User: The target is the leucine-responsive regulatory protein from Euryarchaeota.

Target sequence: MDEIDDAILRELQKDGRMSMAELGSMLGIAPSTVFKRIEKLKNAGILERFTIVINQKCFEHTLVAFLNVRVHPDGKPEVEEFMRSLPSILELYEVLEPGDFFVKVRVQNISELKRSVLVPLSGLPGVRDIQTIISVRKVKEQT

Starting nanobody, numbered sequentially along the chain: QVQLQESGGGLVQAGGSLRLSCAASGNLEDLDIIGWYRQAPGKEREFVAAILRSGTSFYADSVKGRFTISRDNAKNTVYLQMNSLKPEDTAVYYCASIGYPYWGQGTQVTVSS

Backbone model:
């Protein structure tokens, strides 16, 4: 990945709708070159996808929770696979001691958190403990 | 929306077998993980088993080795084969789309000694 690829990625991070012509004009290269560079970045897996950032206030009446999930070493791959598949899990990190996974979850209420996440997760043999932190207000989130 | 309908419950003697079915319909994108829960009288609902669309399966310790979960993606149906049943397995069994709030109405399983 070279300086042209870097510049393309940085400009697209600011405005994902920039045209090939706009990028080319800004960088002093042909639009066809911009297109080829973007395709190269996609094929290399460096540019994964385009997405949007939305104001989370549109999710009024939702609840965000954070979980610290401790697992037995032998059960860790199974618990990870299960959590990857849960639609309510927005972020999943493998962490160092004292925990094994740190998890961000979004659900509509505490009842849903229990039914859709905590009960199935704690039912897995590999799970030793789940510590739950309920967010009361999102003060800042930068994406 | 997803709709889930359980069937196959009944009365069986200890050591016997039953096969539960869960027919799913509606928004099929919400059916990546389907599982079974059970609730015995006076107890909280507990996890039994789950299966991914890929066929990967997960089991609670209390049923591992005795129960087998499977799915037919073409029919959108999940099955729970319950072998070596014990009186402790007596409960209402619920099918659910795990990670979503969709539940079936439940089917009664009664295991007599």
């Amino acid at each position: 990945m070279d300086e042209i690829d870097d510049a393309i990625l940085r400009e697209l991070q600011k405005d994902g709708r920039m045209s090939m012509a706009e990028l080319g004009s800004m960088l002093g290269i042909a639009p066809s070159t911009v297109f080829k560079r973007i395709e190269k970045l996609k094929n290399a897996g460096i540019l994964e996808r385009f997405t949007i950032v939305i104001n989370q206030k549109c999710f009024e009446h939702t609840l965000v929770a954070f979980l610290n999930v401790r697992v037995h070493p032998d059960g860790k791959p199974e618990v990870e696979e299960f959590m990857r598949s849960l639609p309510s899990i927005l972020e999943l990190y493998e962490v160092l001691e004292p925990g094994d996974f740190f998890v961000k979850v979004r659900v509509q209420n505490i009842s849903e958190l229990k039914r859709s996440v905590l009960v199935p997760l704690s039912g897995l043999p590999g799970v030793r403990d789940i510590q739950t932190i309920i967010s009361v207000r999102k003060v800042k989130e930068q994406t | 929306q997803v709709q889930l309908q359980e069937s196959g419950g009944g009365l069986v003697q200890a050591g016997g077998s039953l096969r539960l079915s869960c027919a799913a319909s509606g928004n099929l994108e919400d059916l990546d993980i389907i599982g079974w829960y059970r609730q015995a009288p006076g107890k909280e609902r507990e996890f039994v088993a789950a299966i991914l669309r890929s066929g990967t399966s997960f089991y609670a310790d209390s049923v591992k080795g005795r129960f087998t979960i499977s799915r037919d993606n073409a029919k959108n149906t999940v099955y729970l084969q319950m072998n070596s049943l014990k009186p402790e397995d007596t409960a209402v069994y619920y099918c659910a789309s795990i990670g979503y709030p969709y539940w079936g109405q439940g089917t009664q399983v009664t295991v007599s000694s």

Expert: All structures and binding effects discussed here come from computation rather than measurement.

User: In the binder's CDR2, F58 rests against the target's E78, E81, F82 and L124. What does F58->Y do?

Expert: The predicted effect is negative, and the variant has no reliable binding mode. Tyrosine adds only a hydroxyl, so the ring may sit where a polar tip is hard to accommodate.

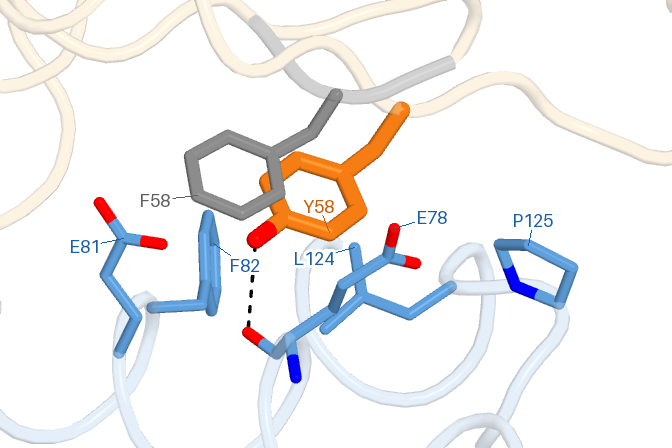
F58->Y near the target's E78, E81, F82 and L124, with the old side chain gray, the new one orange and target residues blue. Here and below, any dashes link polar atoms that lie close in one sampled model; a bond that most other predictions lack is treated as absent in the text.

User: The binder's L52 in CDR2 lies against the target's E81, and Y100 in CDR3 against the target's P87. How about L52->F with Y100->W?

Expert: This pair is expected to reduce affinity, and its placement on the target is uncertain. Both side chains grow, which could crowd the interface, but their effects cannot be separated.

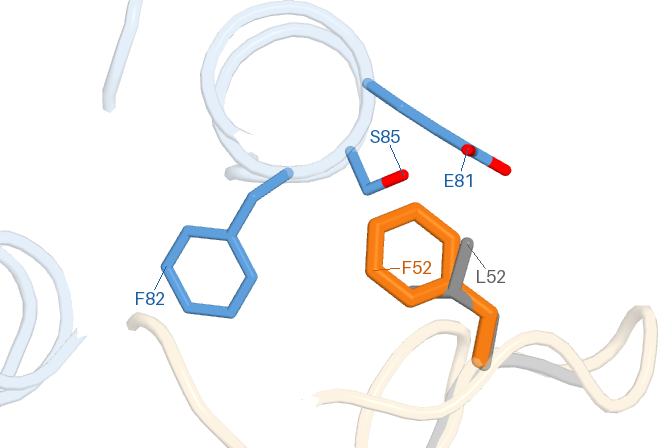
L52->F, overlaid on the baseline pose, near the target's E81, F82 and S85.

User: What if the ring touching the target's P87 is replaced through Y100->Q alone?

Expert: Predicted affinity falls, with no dependable pose to inspect. Proline offers a nonpolar surface, and glutamine's amide is probably a poor partner for it.

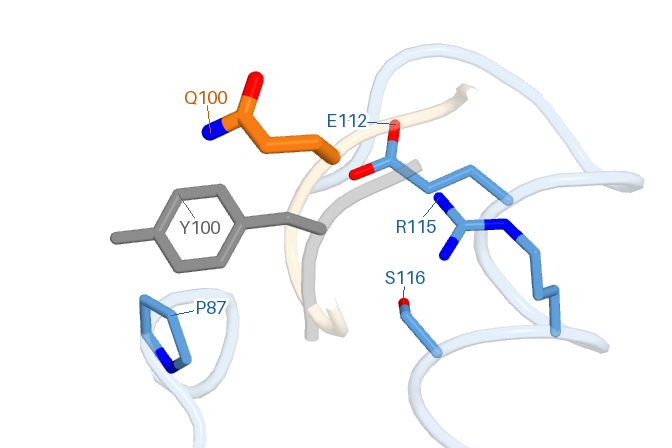
Y100->Q beside the target's P87, E112, R115 and S116.

User: The binder's G99 in CDR3 only grazes the target's L86, P87, S88 and S116. What happens with G99->S?

Expert: The change is expected to reduce affinity, and the complex is poorly defined. There may be little room for a side chain, or the loop may need a backbone shape that glycine adopts most easily.

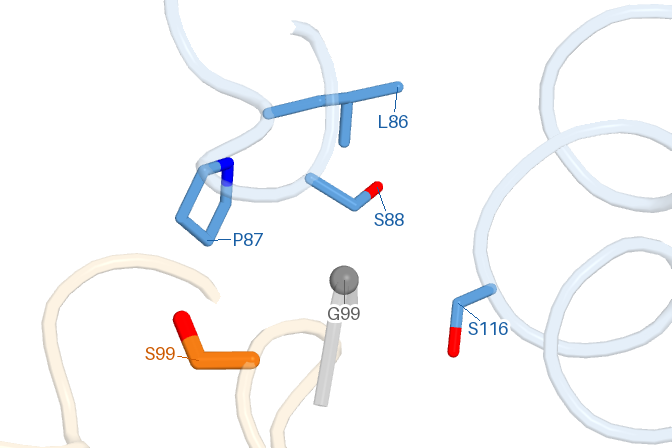
G99->S near the target's L86, P87, S88 and S116.

User: In CDR1, the binder's I33 contacts the target's S85 and L86. How does I33->Y fare?

Expert: Its predicted effect is negative. No clear arrangement emerges, though a long, rigid ring plausibly fits badly where a compact aliphatic side chain sat.

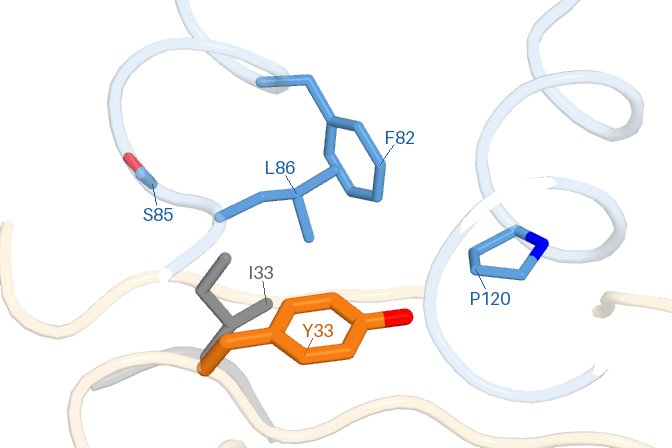
I33->Y, overlaid on the baseline pose, near the target's F82, S85 and L86.

User: And I33->F with L52->H? The old residues meet the target's S85 and L86, and its E81, respectively.

Expert: Together they are expected to reduce affinity, again without a settled pose. Phenylalanine lacks tyrosine's hydroxyl, so ring bulk could be the shared problem at 33, although the histidine may also contribute.

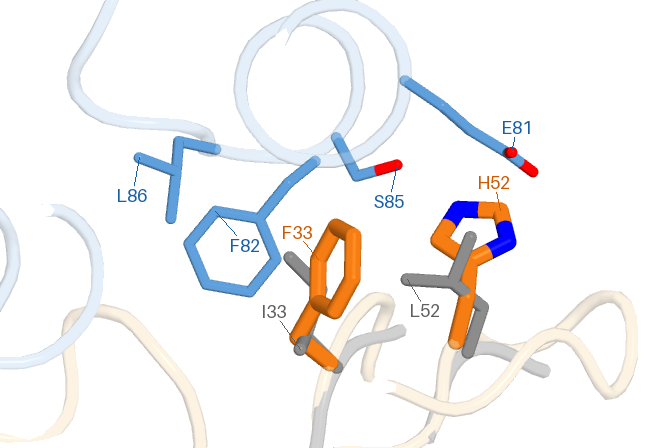
I33->F and L52->H, overlaid on the baseline pose, near the target's E81, F82, S85 and L86.

User: The binder's P101 in CDR3 makes only glancing contact with the target's R115. What about P101->M?

Expert: The effect on predicted binding is negative, and the docking is unreliable. Methionine may give up proline's rigidity while offering nothing to a charged neighbor.

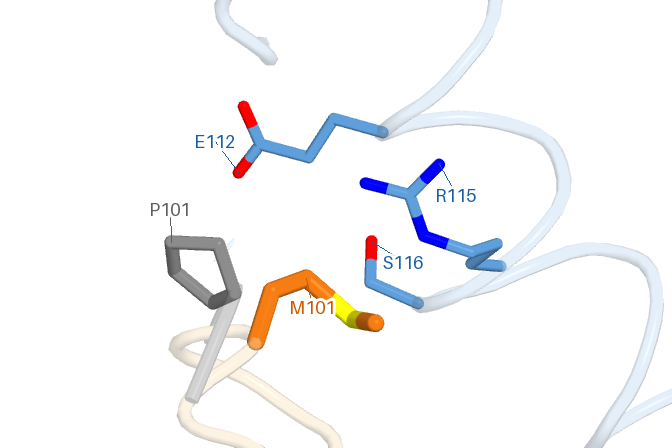
P101->M near the target's E112, R115 and S116.

User: Suppose I33->F is paired with Y100->H, altering the contacts with the target's S85 and L86 and with its P87.

Expert: Affinity is expected to drop, and no trustworthy pose results. Either change could be responsible: one puts a ring at 33 again, and the other offers the target's proline a smaller, more polar partner.

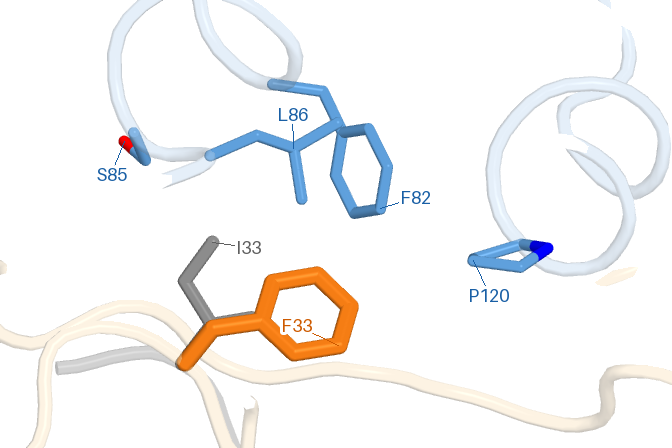
I33->F, overlaid on the baseline pose, near the target's F82, S85 and L86.

User: The binder's S57 in CDR2 brushes the target's E78, while G99 skims the target's L86, P87, S88 and S116. What comes of S57->T with G99->V?

Expert: The predicted effect is negative, leaving the binder's position in doubt. Since even serine is unfavorable at 99, branched valine is the likelier cause, though the threonine is not tested alone.

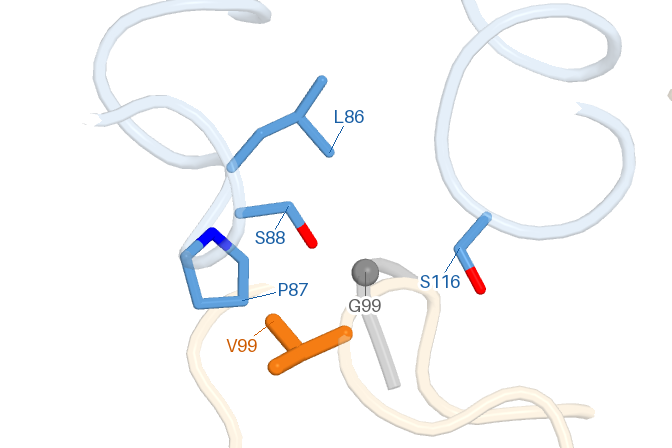
G99->V, overlaid on the baseline pose, near the target's L86, P87, S88 and S116.

User: The binder's T56 in CDR2 touches and hydrogen-bonds to the target's E81, and Y100 leans on the target's P87. What do T56->R and Y100->L do?

Expert: They are expected to enhance affinity greatly, and this variant becomes the baseline. R56 still lies against E81 and forms salt bridges with both it and the target's E78, while L100 keeps the P87 contact. Elsewhere, the binder's I33 gains contact with the target's F82, and framework residue Y37 with the target's R115. A long cation suits the neighboring glutamates, and leucine suits proline's nonpolar ring, but the credit cannot be divided between them.

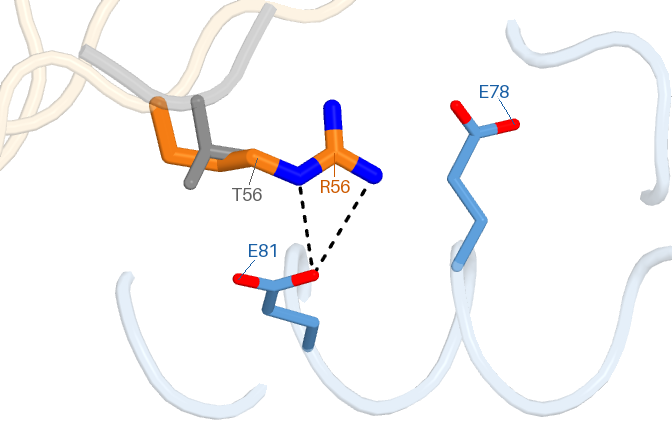
T56->R with the target's E78 and E81.

User: The binder's I33 now touches the target's F82, S85 and L86. What is the effect of I33->A?

Expert: It is strongly negative in the prediction, and the pose becomes uncertain. A methyl group probably cannot fill the space against F82. Given the aromatic variants, this site seems to prefer a medium-sized side chain.

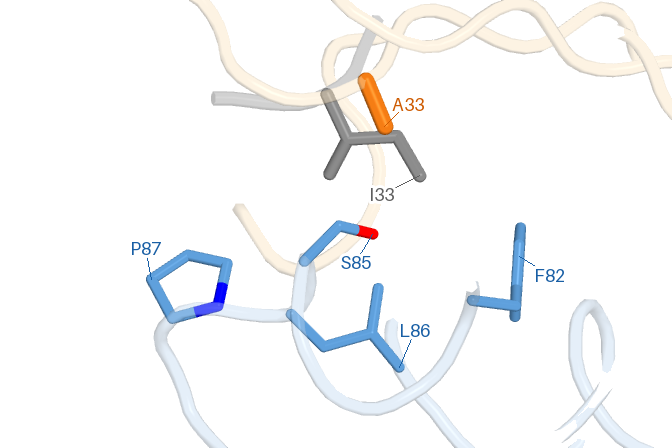
I33->A near the target's F82, S85, L86 and P87.

User: In this baseline, the binder's P101 lightly touches the target's E112. How does P101->E compare?

Expert: The predicted effect is positive, so E101 joins R56 and L100 in the baseline. It forms a salt bridge with the target's R115 and a hydrogen bond to the target's S116. It also presses against the like-charged E112, and the binder's Y37 loses its R115 contact. The new polar interactions, which methionine could not supply, apparently outweigh those costs.

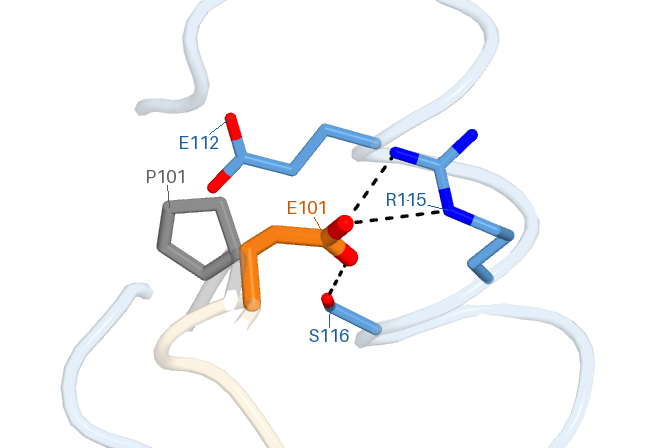
P101->E with the target's E112, R115 and S116.

User: The binder's D32 in CDR1 has no consistent target contact, and I33 sits against the target's F82. What about D32->N with I33->V?

Expert: Predicted affinity is essentially unchanged, so the baseline stays. N32 hydrogen-bonds to the backbone of the target's S85, V33 contacts S85 instead of F82, and the binder's I98 picks up the target's S116. These gains may simply offset the lost contact with F82.

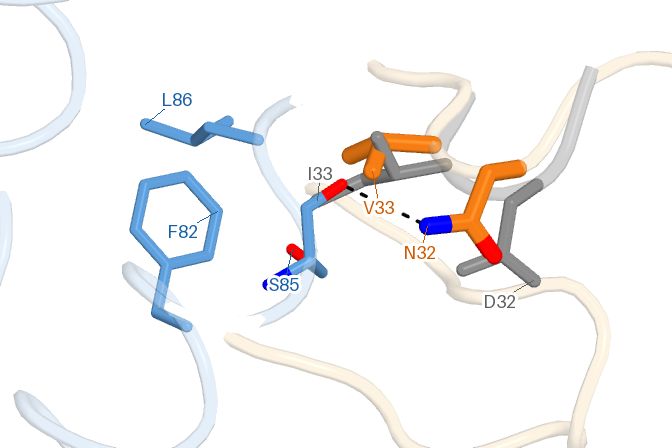
D32->N and I33->V near the target's F82, S85 and L86.

User: What if F58->W comes with G99->L? F58 contacts the target's E78, E81 and F82, and G99 lies at the fringe of the target's P87, S88, E112 and S116.

Expert: This variant is expected to reduce affinity sharply, and it has no convincing pose. Both positions already respond poorly to small additions, so crowding at either or both is plausible.

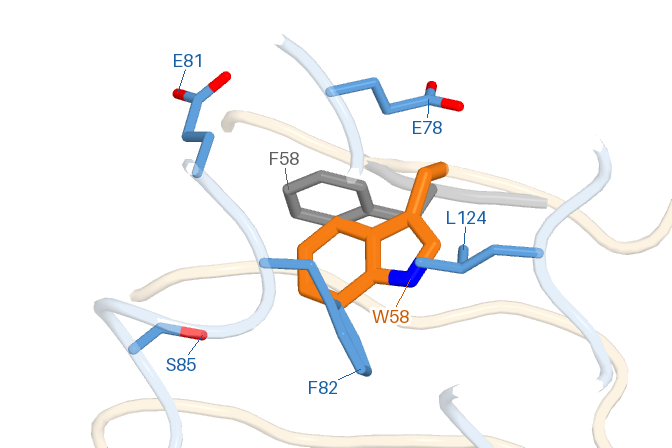
F58->W, overlaid on the baseline pose, near the target's E78, E81, F82 and L124.

User: The binder's I33 meets the target's F82, while Y59 in CDR2 just brushes the target's G123, L124 and P125. How do I33->L and Y59->P fare?

Expert: Their predicted effect is positive, and both enter the baseline. L33 keeps the F82 contact, and P59 only skims the target's E78, L124 and P125. The contacts do not explain the gain. Leucine might fit better, or proline might stiffen the backbone beside the binder's F58, but neither is isolated.

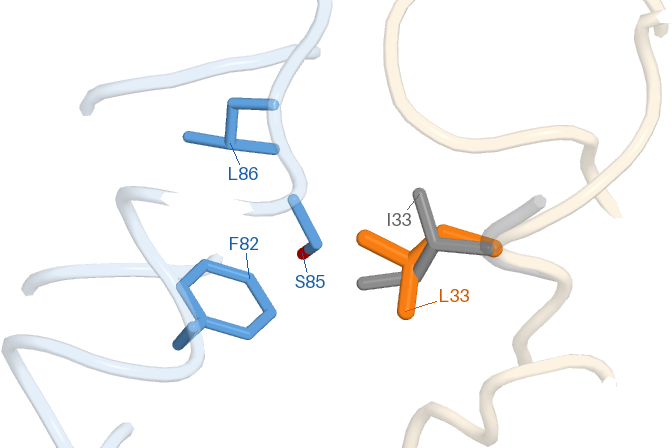
I33->L near the target's F82, S85 and L86.

User: The binder's L52 now lies on the target's S85, and F58 on the target's E78, E81 and F82. What happens with L52->M and F58->L?

Expert: A large reduction in affinity is expected. M52 shifts to the target's E81 and F82, while L58 touches the target's E78, F82 and L124 but not E81. The binder's D32 and L33 gain contact with the target's S85, and the binder's S54 hydrogen-bonds to E81, but its Y37 loses the target's V119. The new contacts may not make up for the flat ring at 58, although methionine could share the blame.

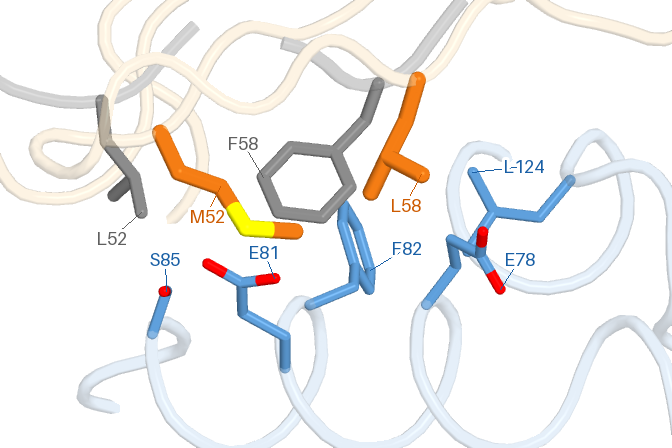
L52->M and F58->L near the target's E78, E81, F82, S85 and L124.

User: The binder's R56 forms salt bridges with the target's E78 and E81. Its E101 pairs with the target's R115, hydrogen-bonds to S116 and sits against E112. What do R56->H and E101->Q do?

Expert: The predicted effect is negative. H56 makes only a hydrogen bond to E78, and the binder's F58 loses contact with that residue. Q101 still touches E112, now without charge repulsion, and hydrogen-bonds to R115 and S116. Hydrogen bonds seem a weaker substitute for the salt bridges, though the cost at each site is unknown.

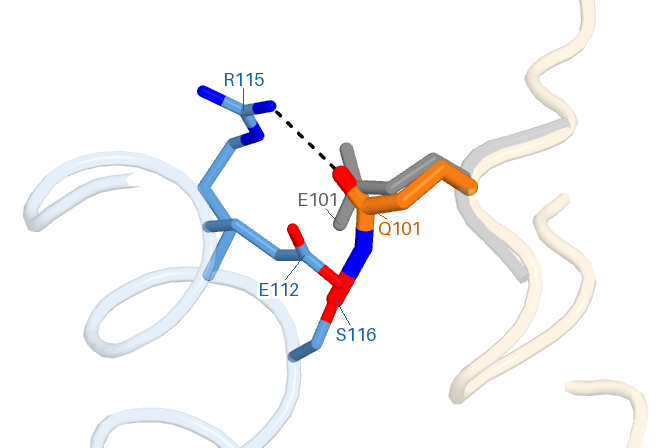
E101->Q with the target's E112, R115 and S116.

User: Which design comes out best, and what does this target want from a binder?

Expert: The best carries I33->L, T56->R, Y59->P, Y100->L and P101->E. It is expected to bind far more strongly than the start, and its interface is predicted with confidence.

Final sequence: QVQLQESGGGLVQAGGSLRLSCAASGNLEDLDLIGWYRQAPGKEREFVAAILRSGRSFPADSVKGRFTISRDNAKNTVYLQMNSLKPEDTAVYYCASIGLEYWGQGTQVTVSS

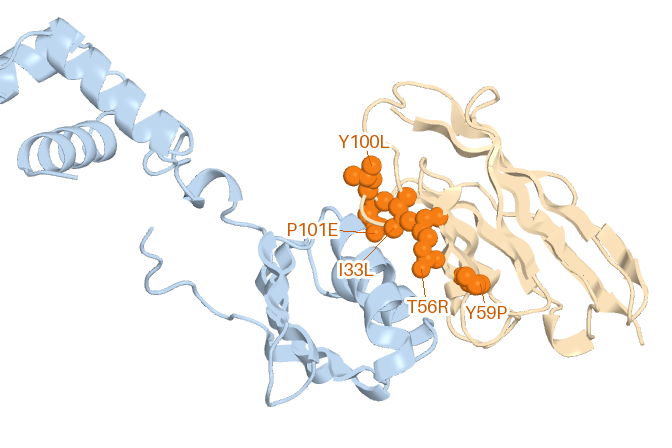
The final complex, with the target pale blue, the binder pale orange and side chains that differ from the start as orange spheres.

The predictions favor nonpolar contacts flanked by complementary charges. On the binder, that means arginine at 56 for the target's E78 and E81, and glutamate at 101 for the target's R115 and S116. Around the target's F82, they favor phenylalanine at binder position 58 and a medium aliphatic residue at 33. Leucine suits 52, beside the target's S85, and 100, against the target's P87, though neither preference is isolated. Proline at 59 accompanies a gain without a clear role.

The unvaried framework also carries the modelled interface. The binder's Y37 and F47 cover the target's V119 and P120, its E44 pairs with the target's K114, its W103 meets the target's R115, and its D61 contacts the target's G123 and P125.

The predictions argue against rings or alanine at binder position 33, replacing F58, adding a side chain at G99, glutamine at 100, and giving up the charges at 56 and 101 together.